# Mutating a nanobody against a heptose bisphosphate phosphatase

The target is D,D-heptose 1,7-bisphosphate phosphatase from the Bacteroidota/Chlorobiota group: MNKALFLDRDGIVNRRIVGGYVRTPEEFELLDDVLPLIRAGRRAGMLLVLITNQQGVGKELMTDDELDDVHDHMQAMLAVRAGTMLDDIYVCTDLEGSGSLRRKPNPGMLLEAIADHDIDPGESWFVGDSISDAQAGRSAGVRTLLVGAFPPDAADVVVATLDTATKKIFGDL

The starting binder is a 115-residue nanobody: QVQLVESGGGLVQAGGSLRLSCAASGFTRKGLLMYWYRQAPGKEREWVAAIVSLLPYIEYADSVKGRFTISRDNAKNTVYLQMNSLKPEDTAVYYCYVQGSRNYWGQGTQVTVSA

Here is the predicted structure of the unmutated complex.
Amino acid sequence: MNKALFLDRDGIVNRRIVGGYVRTPEEFELLDDVLPLIRAGRRAGMLLVLITNQQGVGKELMTDDELDDVHDHMQAMLAVRAGTMLDDIYVCTDLEGSGSLRRKPNPGMLLEAIADHDIDPGESWFVGDSISDAQAGRSAGVRTLLVGAFPPDAADVVVATLDTATKKIFGDL
Amino acid sequence: QVQLVESGGGLVQAGGSLRLSCAASGFTRKGLLMYWYRQAPGKEREWVAAIVSLLPYIEYADSVKGRFTISRDNAKNTVYLQMNSLKPEDTAVYYCYVQGSRNYWGQGTQVTVSA
């Protein structure tokens, strides 16, 4: 069985657009502090898997092709800046309130990835910046880490910064 | 050429049983979250059961718990819905659904439960 580092996209890999969506490569701003986390996950032999809700596509505010362009851009930046790309990307375009089992806080995307890649969820981490990330991770049996201002019981680990996240998961490498 | 093909619908009296099948083909991923949805006349589609391929992970809507059983045959890429203790309110078109890079719906199979 494989170990995985699951990552949320908005607020973890790229800067979140408050009240909107990253719709083009030009709007995608990489968060430099994710780079040590990605490098550490790769060095530890973990699969690097993105798990992202993208209802901007479901709302028709952007197309599937535009989202693909954003993700191609993200992977190119990571290849240059981190020395590696992510191994896979799972996207849910379902709308909030739709009852989707794939959309976080439901675990569907994580469960798909676990099945696809023969992942051991108990030896894996999901790093996110919202309560829905921790809820999805728990429902899939994955260890959870939230970055931001959260109560200590909102996830298995709560930290203020991505740099601290790397140290908590992998120690002082 | 992704395809989802449902079968096994029909007319049955209340209290009876039916078994629906959904054959999936053309998918490149192994770990699929596969749903059964239903749509009754004049109602919105609603999910009733879901299963993840290759994992023992199953979910049911409250309205069907204890009466419906979802299962799979991974060798045939087929998901089944065993519907027991059927009620007139279970009358609907039943659809198989998978979300991947796109939303994939089957054509549906009619289930009619007479009083």

The site centers on a target helix carrying Leu111, Glu112, Ile114, Ala115 and Asp116. It also takes in Tyr90 and Val91 on a strand, and the loop residues Thr93, Asp94, Leu101 and Arg102. Numbering runs sequentially along each chain, not by an antibody scheme.

The structures, and every verdict on whether binding improves, weakens or holds, are computed rather than measured. Each mutant is built on and compared with the best design so far, called the template. All mutations are in the nanobody.

## G31S + L55H

Can two positions facing the helix turn polar? Gly31 in CDR1 hydrogen-bonds through its backbone to the target's Asp116, and Leu55 in CDR2 rests on the target's Leu111, Ile114 and Ala115.

The mutant comes out far behind in the prediction, with no reliable binding geometry. Histidine may suit that greasy patch poorly, or serine may crowd the backbone contact.

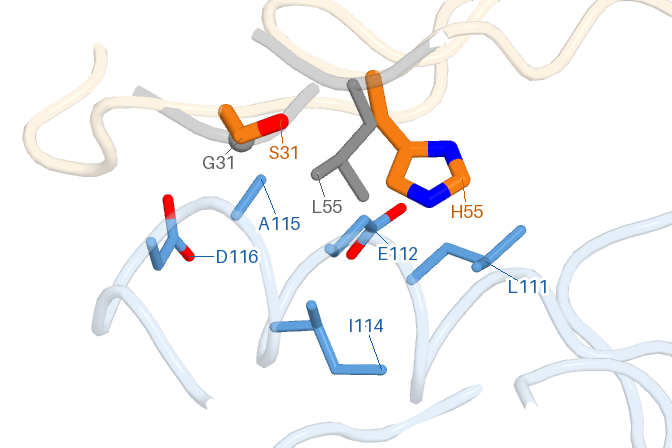
G31S and L55H near the target's Leu111, Ile114, Ala115 and Asp116, with old side chains gray, new ones orange and target residues blue. These views use one predicted model apiece and draw its polar contacts as dashes; the text goes by what most predictions agree on, which may be fewer bonds.

## V52L + Q99Y

What do larger side chains do in CDR2 and CDR3? Val52 touches the target's Leu111, while Gln99 hydrogen-bonds to the target's Asp94 and Arg102.

The prediction puts this mutant ahead, and it becomes the template. Leu52 reaches the target's Glu112 as well as Leu111. Tyr99 gives up the hydrogen bonds and lies against the target's Val91, Thr93 and Arg102. Broader packing plausibly outweighs the losses, which include the nanobody's Tyr35 bond to the target's Arg102 backbone and its Leu55 contact with Leu111.

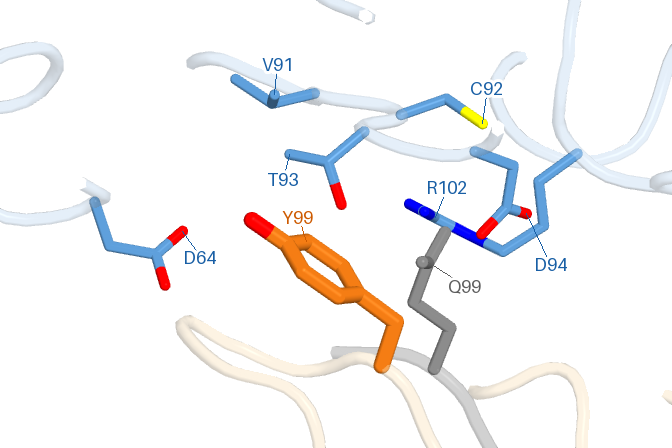
Q99Y beside the target's Val91, Thr93, Asp94 and Arg102.

## G31R + Y99F

What if position 31 gains a charge and position 99 loses its hydroxyl? Gly31 now only grazes the target's Glu112, Ala115 and Asp116, and Tyr99 sits on its Val91, Thr93 and Arg102.

This pair falls far behind in the prediction and cannot be placed dependably. Arginine might complement the acidic helix, but it may not fit where glycine does. The missing hydroxyl could also matter.

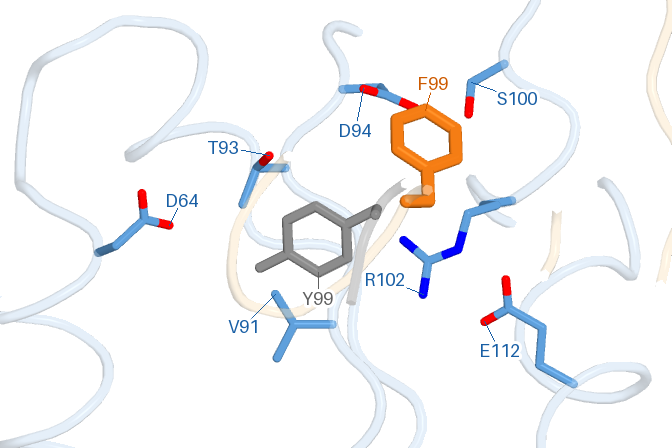
Y99F, laid onto the template's pose, near the target's Val91, Thr93 and Arg102.

## L54A + N103D

How much do two small contacts matter? Leu54 in CDR2 leans on the target's Ala115, and Asn103 in CDR3 brushes its Thr93.

Predicted binding lands far behind the template, and the docking is uncertain. Alanine may be too short to cover the helix, or the new aspartate may be unwelcome near the target's Asp94.

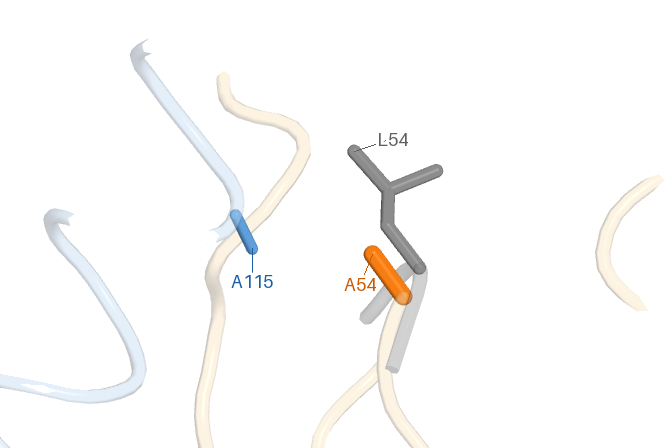
L54A next to the target's Ala115.

## Y35F

Does Tyr35 in CDR1 need its hydroxyl? In this template the residue sits against the target's Leu101.

The mutant finishes far behind in the prediction, without a trustworthy pose. The hydroxyl bonded to the target's backbone in the starting design, but this template shows no such steady bond, so the contacts do not explain the drop.

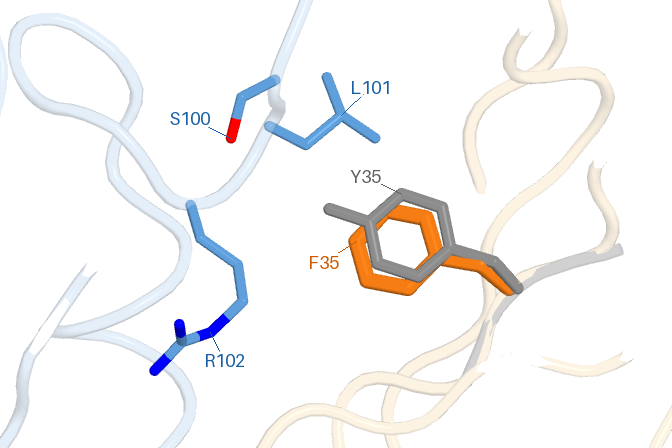
Y35F by the target's Ser100, Leu101 and Arg102.

## G100L

Can a residue off the interface make a difference? Gly100 in CDR3 has no lasting contact with the target.

Leucine comes out ahead in the prediction and is carried forward. It makes no lasting contact either, but the nanobody's Leu33 trades the target's Leu101 for Gly108, and its Arg29 loses a hydrogen bond to the target's Ile89 backbone. The benefit is probably indirect, perhaps a less flexible CDR3.

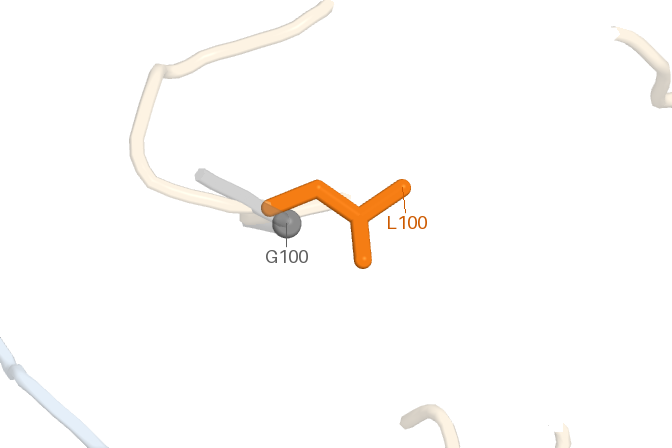
G100L, with no target residue close enough to draw.

## Y35F + P56G

How does Phe35 fare on the new template, paired with a CDR2 mutation? Tyr35 touches the target's Leu101, and Pro56 has no steady partner on the target.

The pair moves ahead in the prediction, and both mutations join the template. Phe35 meets the target's Leu101 and Arg102, while the nanobody's Leu33 leaves that arginine. Gly56 stays off the target, but Leu52 gains the target's Ala115 and Leu55 regains its Leu111.

Glycine may let CDR2 settle onto the helix. Still, both P56G and G100L separate this mutant from the earlier Y35F, so the reversal cannot be credited to either alone.

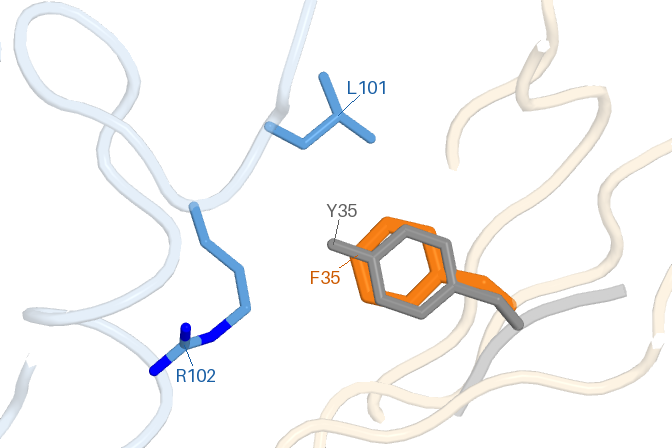
Y35F against the target's Leu101 and Arg102.

## G31E + L55F

Is there room along the helix for an acid and an aromatic ring? Gly31's backbone bonds to the target's Asp116, and Leu55 covers its Leu111, Ile114 and Ala115.

The prediction leaves this mutant far behind, with no convincing pose. Glutamate could be repelled by the target's Glu112 and Asp116, and phenylalanine could be too bulky. Either might be responsible.

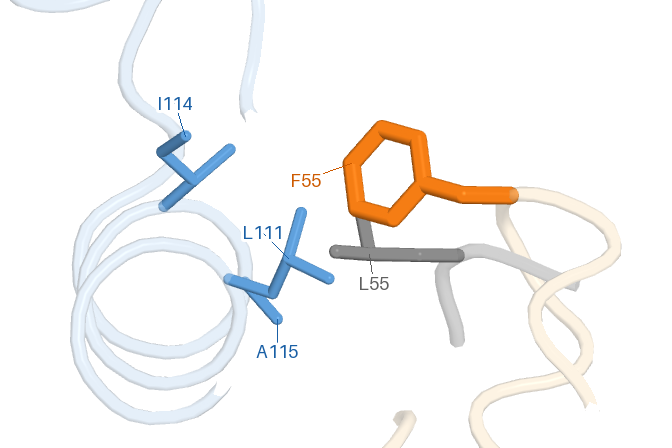
L55F at the target's Leu111, Ile114 and Ala115.

## L55I + Y97I

What happens with isoleucine in both CDR2 and CDR3? Leu55 lies on the target's Leu111, Ile114 and Ala115, whereas Tyr97 just skims its Asp94.

The result is far behind in the prediction, and its placement is unreliable. Isoleucine branches closer to the backbone than leucine, which could spoil the fit at 55. Alternatively, Tyr97 may support the nanobody's own structure.

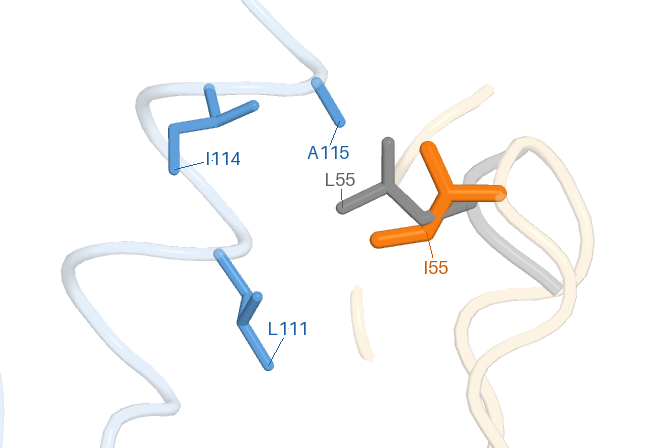
L55I, laid onto the template's pose, near the target's Leu111, Ile114 and Ala115.

## S53A + Y99Q

What does restoring glutamine at 99 do, alongside a trim in CDR2? Ser53 has no persistent target contact, and Tyr99 rests on the target's Val91, Thr93 and Arg102.

This mutant trails far behind in the prediction. Gln99 hydrogen-bonds to the target's Thr93 and Arg102 but does not reach Val91, and the nanobody's Lys30 loses its backbone bond to the target's Asp116. The ring's packing seems worth more than these polar bonds, though Ala53, still off the target, may contribute.

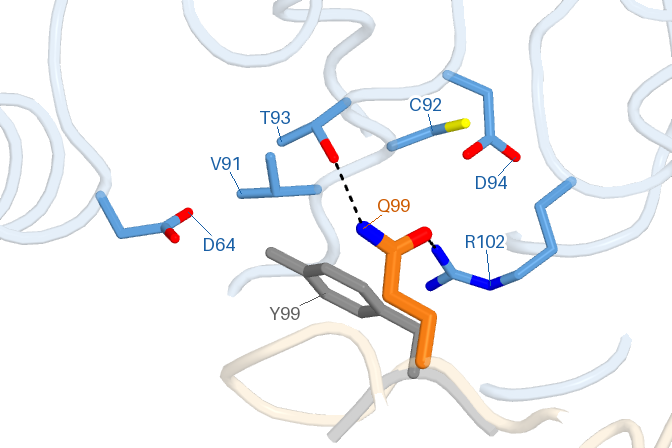
Y99Q among the target's Val91, Thr93, Asp94 and Arg102.

## L32I

Does side-chain shape matter at Leu32? This CDR1 residue makes only glancing contact with the target's Glu112.

The prediction has the two designs about level, so the template stays. Ile32 grazes the target's Glu112 and Asp116, and the backbone bond from the nanobody's Lys30 to Asp116 disappears. So peripheral a side chain probably has little to gain from the swap.

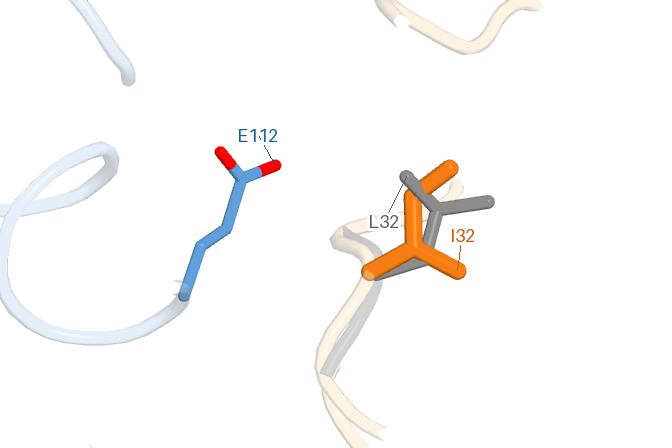
L32I near the target's Glu112.

## G31R + F35I

Can CDR1 take an arginine at 31 and an aliphatic residue at 35? Gly31's backbone holds the target's Asp116, and Phe35 presses on its Leu101 and Arg102.

The mutant drops far behind in the prediction and finds no dependable pose. Isoleucine may fail to fill the ring's space. Position 31 is also suspect, since serine, glutamate and arginine have all fared badly there, though always with a second mutation.

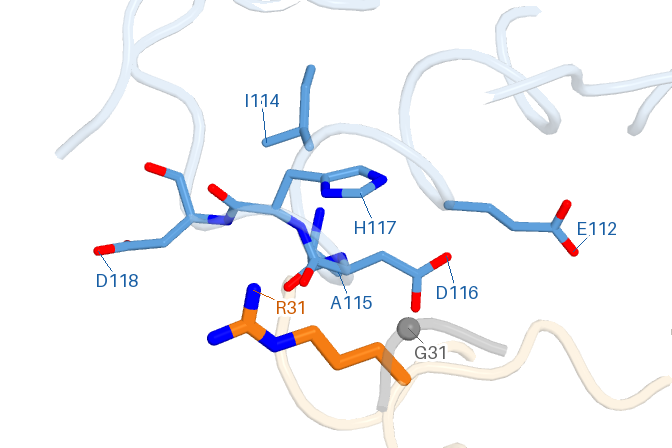
G31R, laid onto the template's pose, near the target's Glu112, Ala115 and Asp116.

## R29I + A50Y

Can hydrophobic bulk stand in for a charge? Arg29 in CDR1 forms a salt bridge with the target's Asp116, and Ala50 in CDR2 lightly touches its Leu101.

Far behind is where the prediction puts this pair, with no clear binding mode. Isoleucine cannot make the salt bridge, and tyrosine may overfill the space beside the target's Leu101.

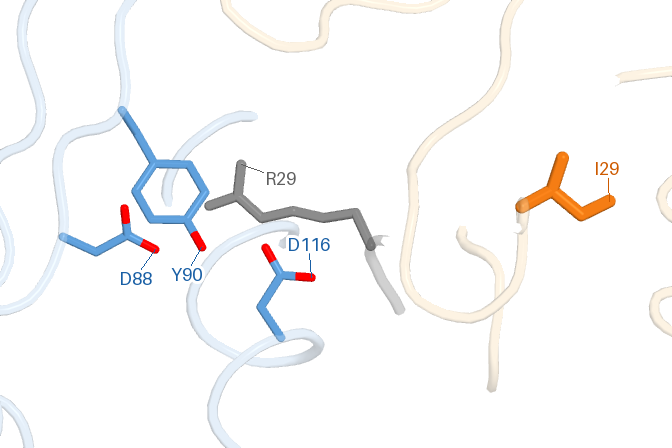
R29I, laid onto the template's pose, near the target's Asp88, Tyr90 and Asp116.

## L55I

What does isoleucine at 55 do by itself? Leu55 spans the target's Leu111, Ile114 and Ala115.

It roughly ties in the prediction, and the template keeps leucine. Ile55 retains the target's Leu111 and Ala115 but misses Ile114, and the nanobody's Lys30 loses its backbone bond to Asp116. The earlier L55I + Y97I setback therefore probably came from Y97I or from the combination.

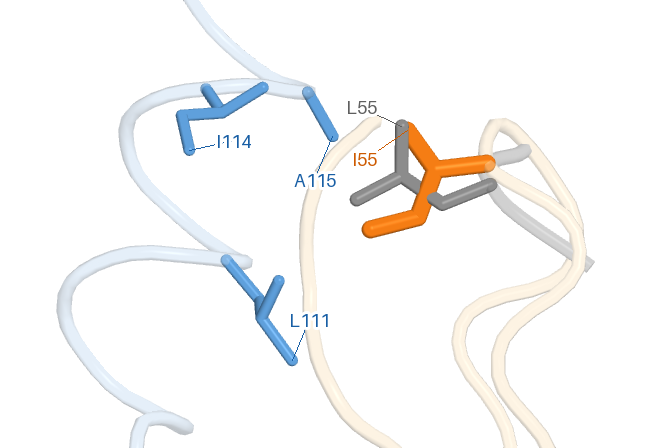
L55I beside the target's Leu111, Ile114 and Ala115.

## R29Q + L54G

What if position 29 goes neutral and position 54 loses its side chain? Arg29 pairs with the target's Asp116, and Leu54 covers its Ala115.

The mutant comes out behind in the prediction. Gln29 still touches the target's Asp116, without the salt bridge, and Gly54 has no steady contact. The nanobody also loses Gly31's bond to Asp116 and Leu52's contact with Ala115. A looser hold on this end of the helix is the likely cause, though the two mutations cannot be separated.

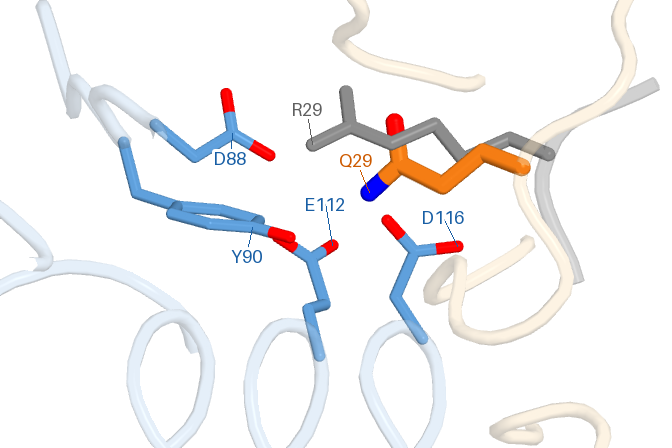
R29Q near the target's Asp88, Tyr90, Glu112 and Asp116.

## The best design

The best design carries Y35F + V52L + P56G + Q99Y + G100L. It comes out far ahead of the start in the prediction, with a confidently modelled interface.

Its sequence is: QVQLVESGGGLVQAGGSLRLSCAASGFTRKGLLMFWYRQAPGKEREWVAAILSLLGYIEYADSVKGRFTISRDNAKNTVYLQMNSLKPEDTAVYYCYVYLSRNYWGQGTQVTVSA

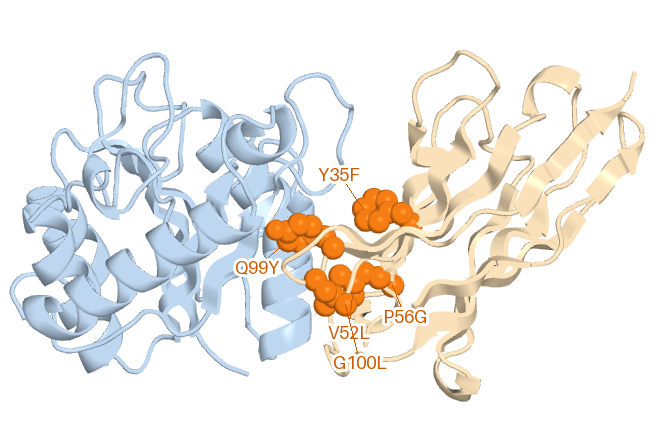
The final complex, with the target pale blue, the nanobody pale orange and side chains that differ from the start as orange spheres.

## What this target wants

The predictions favor aliphatic cover for the target's Leu111, Ile114 and Ala115, supplied by the nanobody's Leu52, Leu54 and Leu55, with isoleucine tolerated at 55. At the end of that helix, they favor a positive charge and close backbone contact: the nanobody's Arg29 forms a salt bridge with the target's Asp116, while Lys30 and Gly31 add backbone hydrogen bonds.

Along the target's loop and strand, aromatic rings are favored. The nanobody's Phe35 and Trp47 meet the target's Leu101, and its Tyr99 lies over the target's Val91, Thr93 and Arg102. The nanobody's own Arg102, never mutated, adds salt bridges to the target's Asp65 and Asp68. Leu100, and possibly Gly56, appear to help without touching the target.

The predictions discourage replacing the nanobody's Gly31, Tyr97 or Tyr99, removing the charge at 29, shrinking Leu54, or putting a ring at 55. These warnings all rest on double mutants, so they are tentative. Context matters too: Y35F is far behind on one template and part of a predicted gain on another.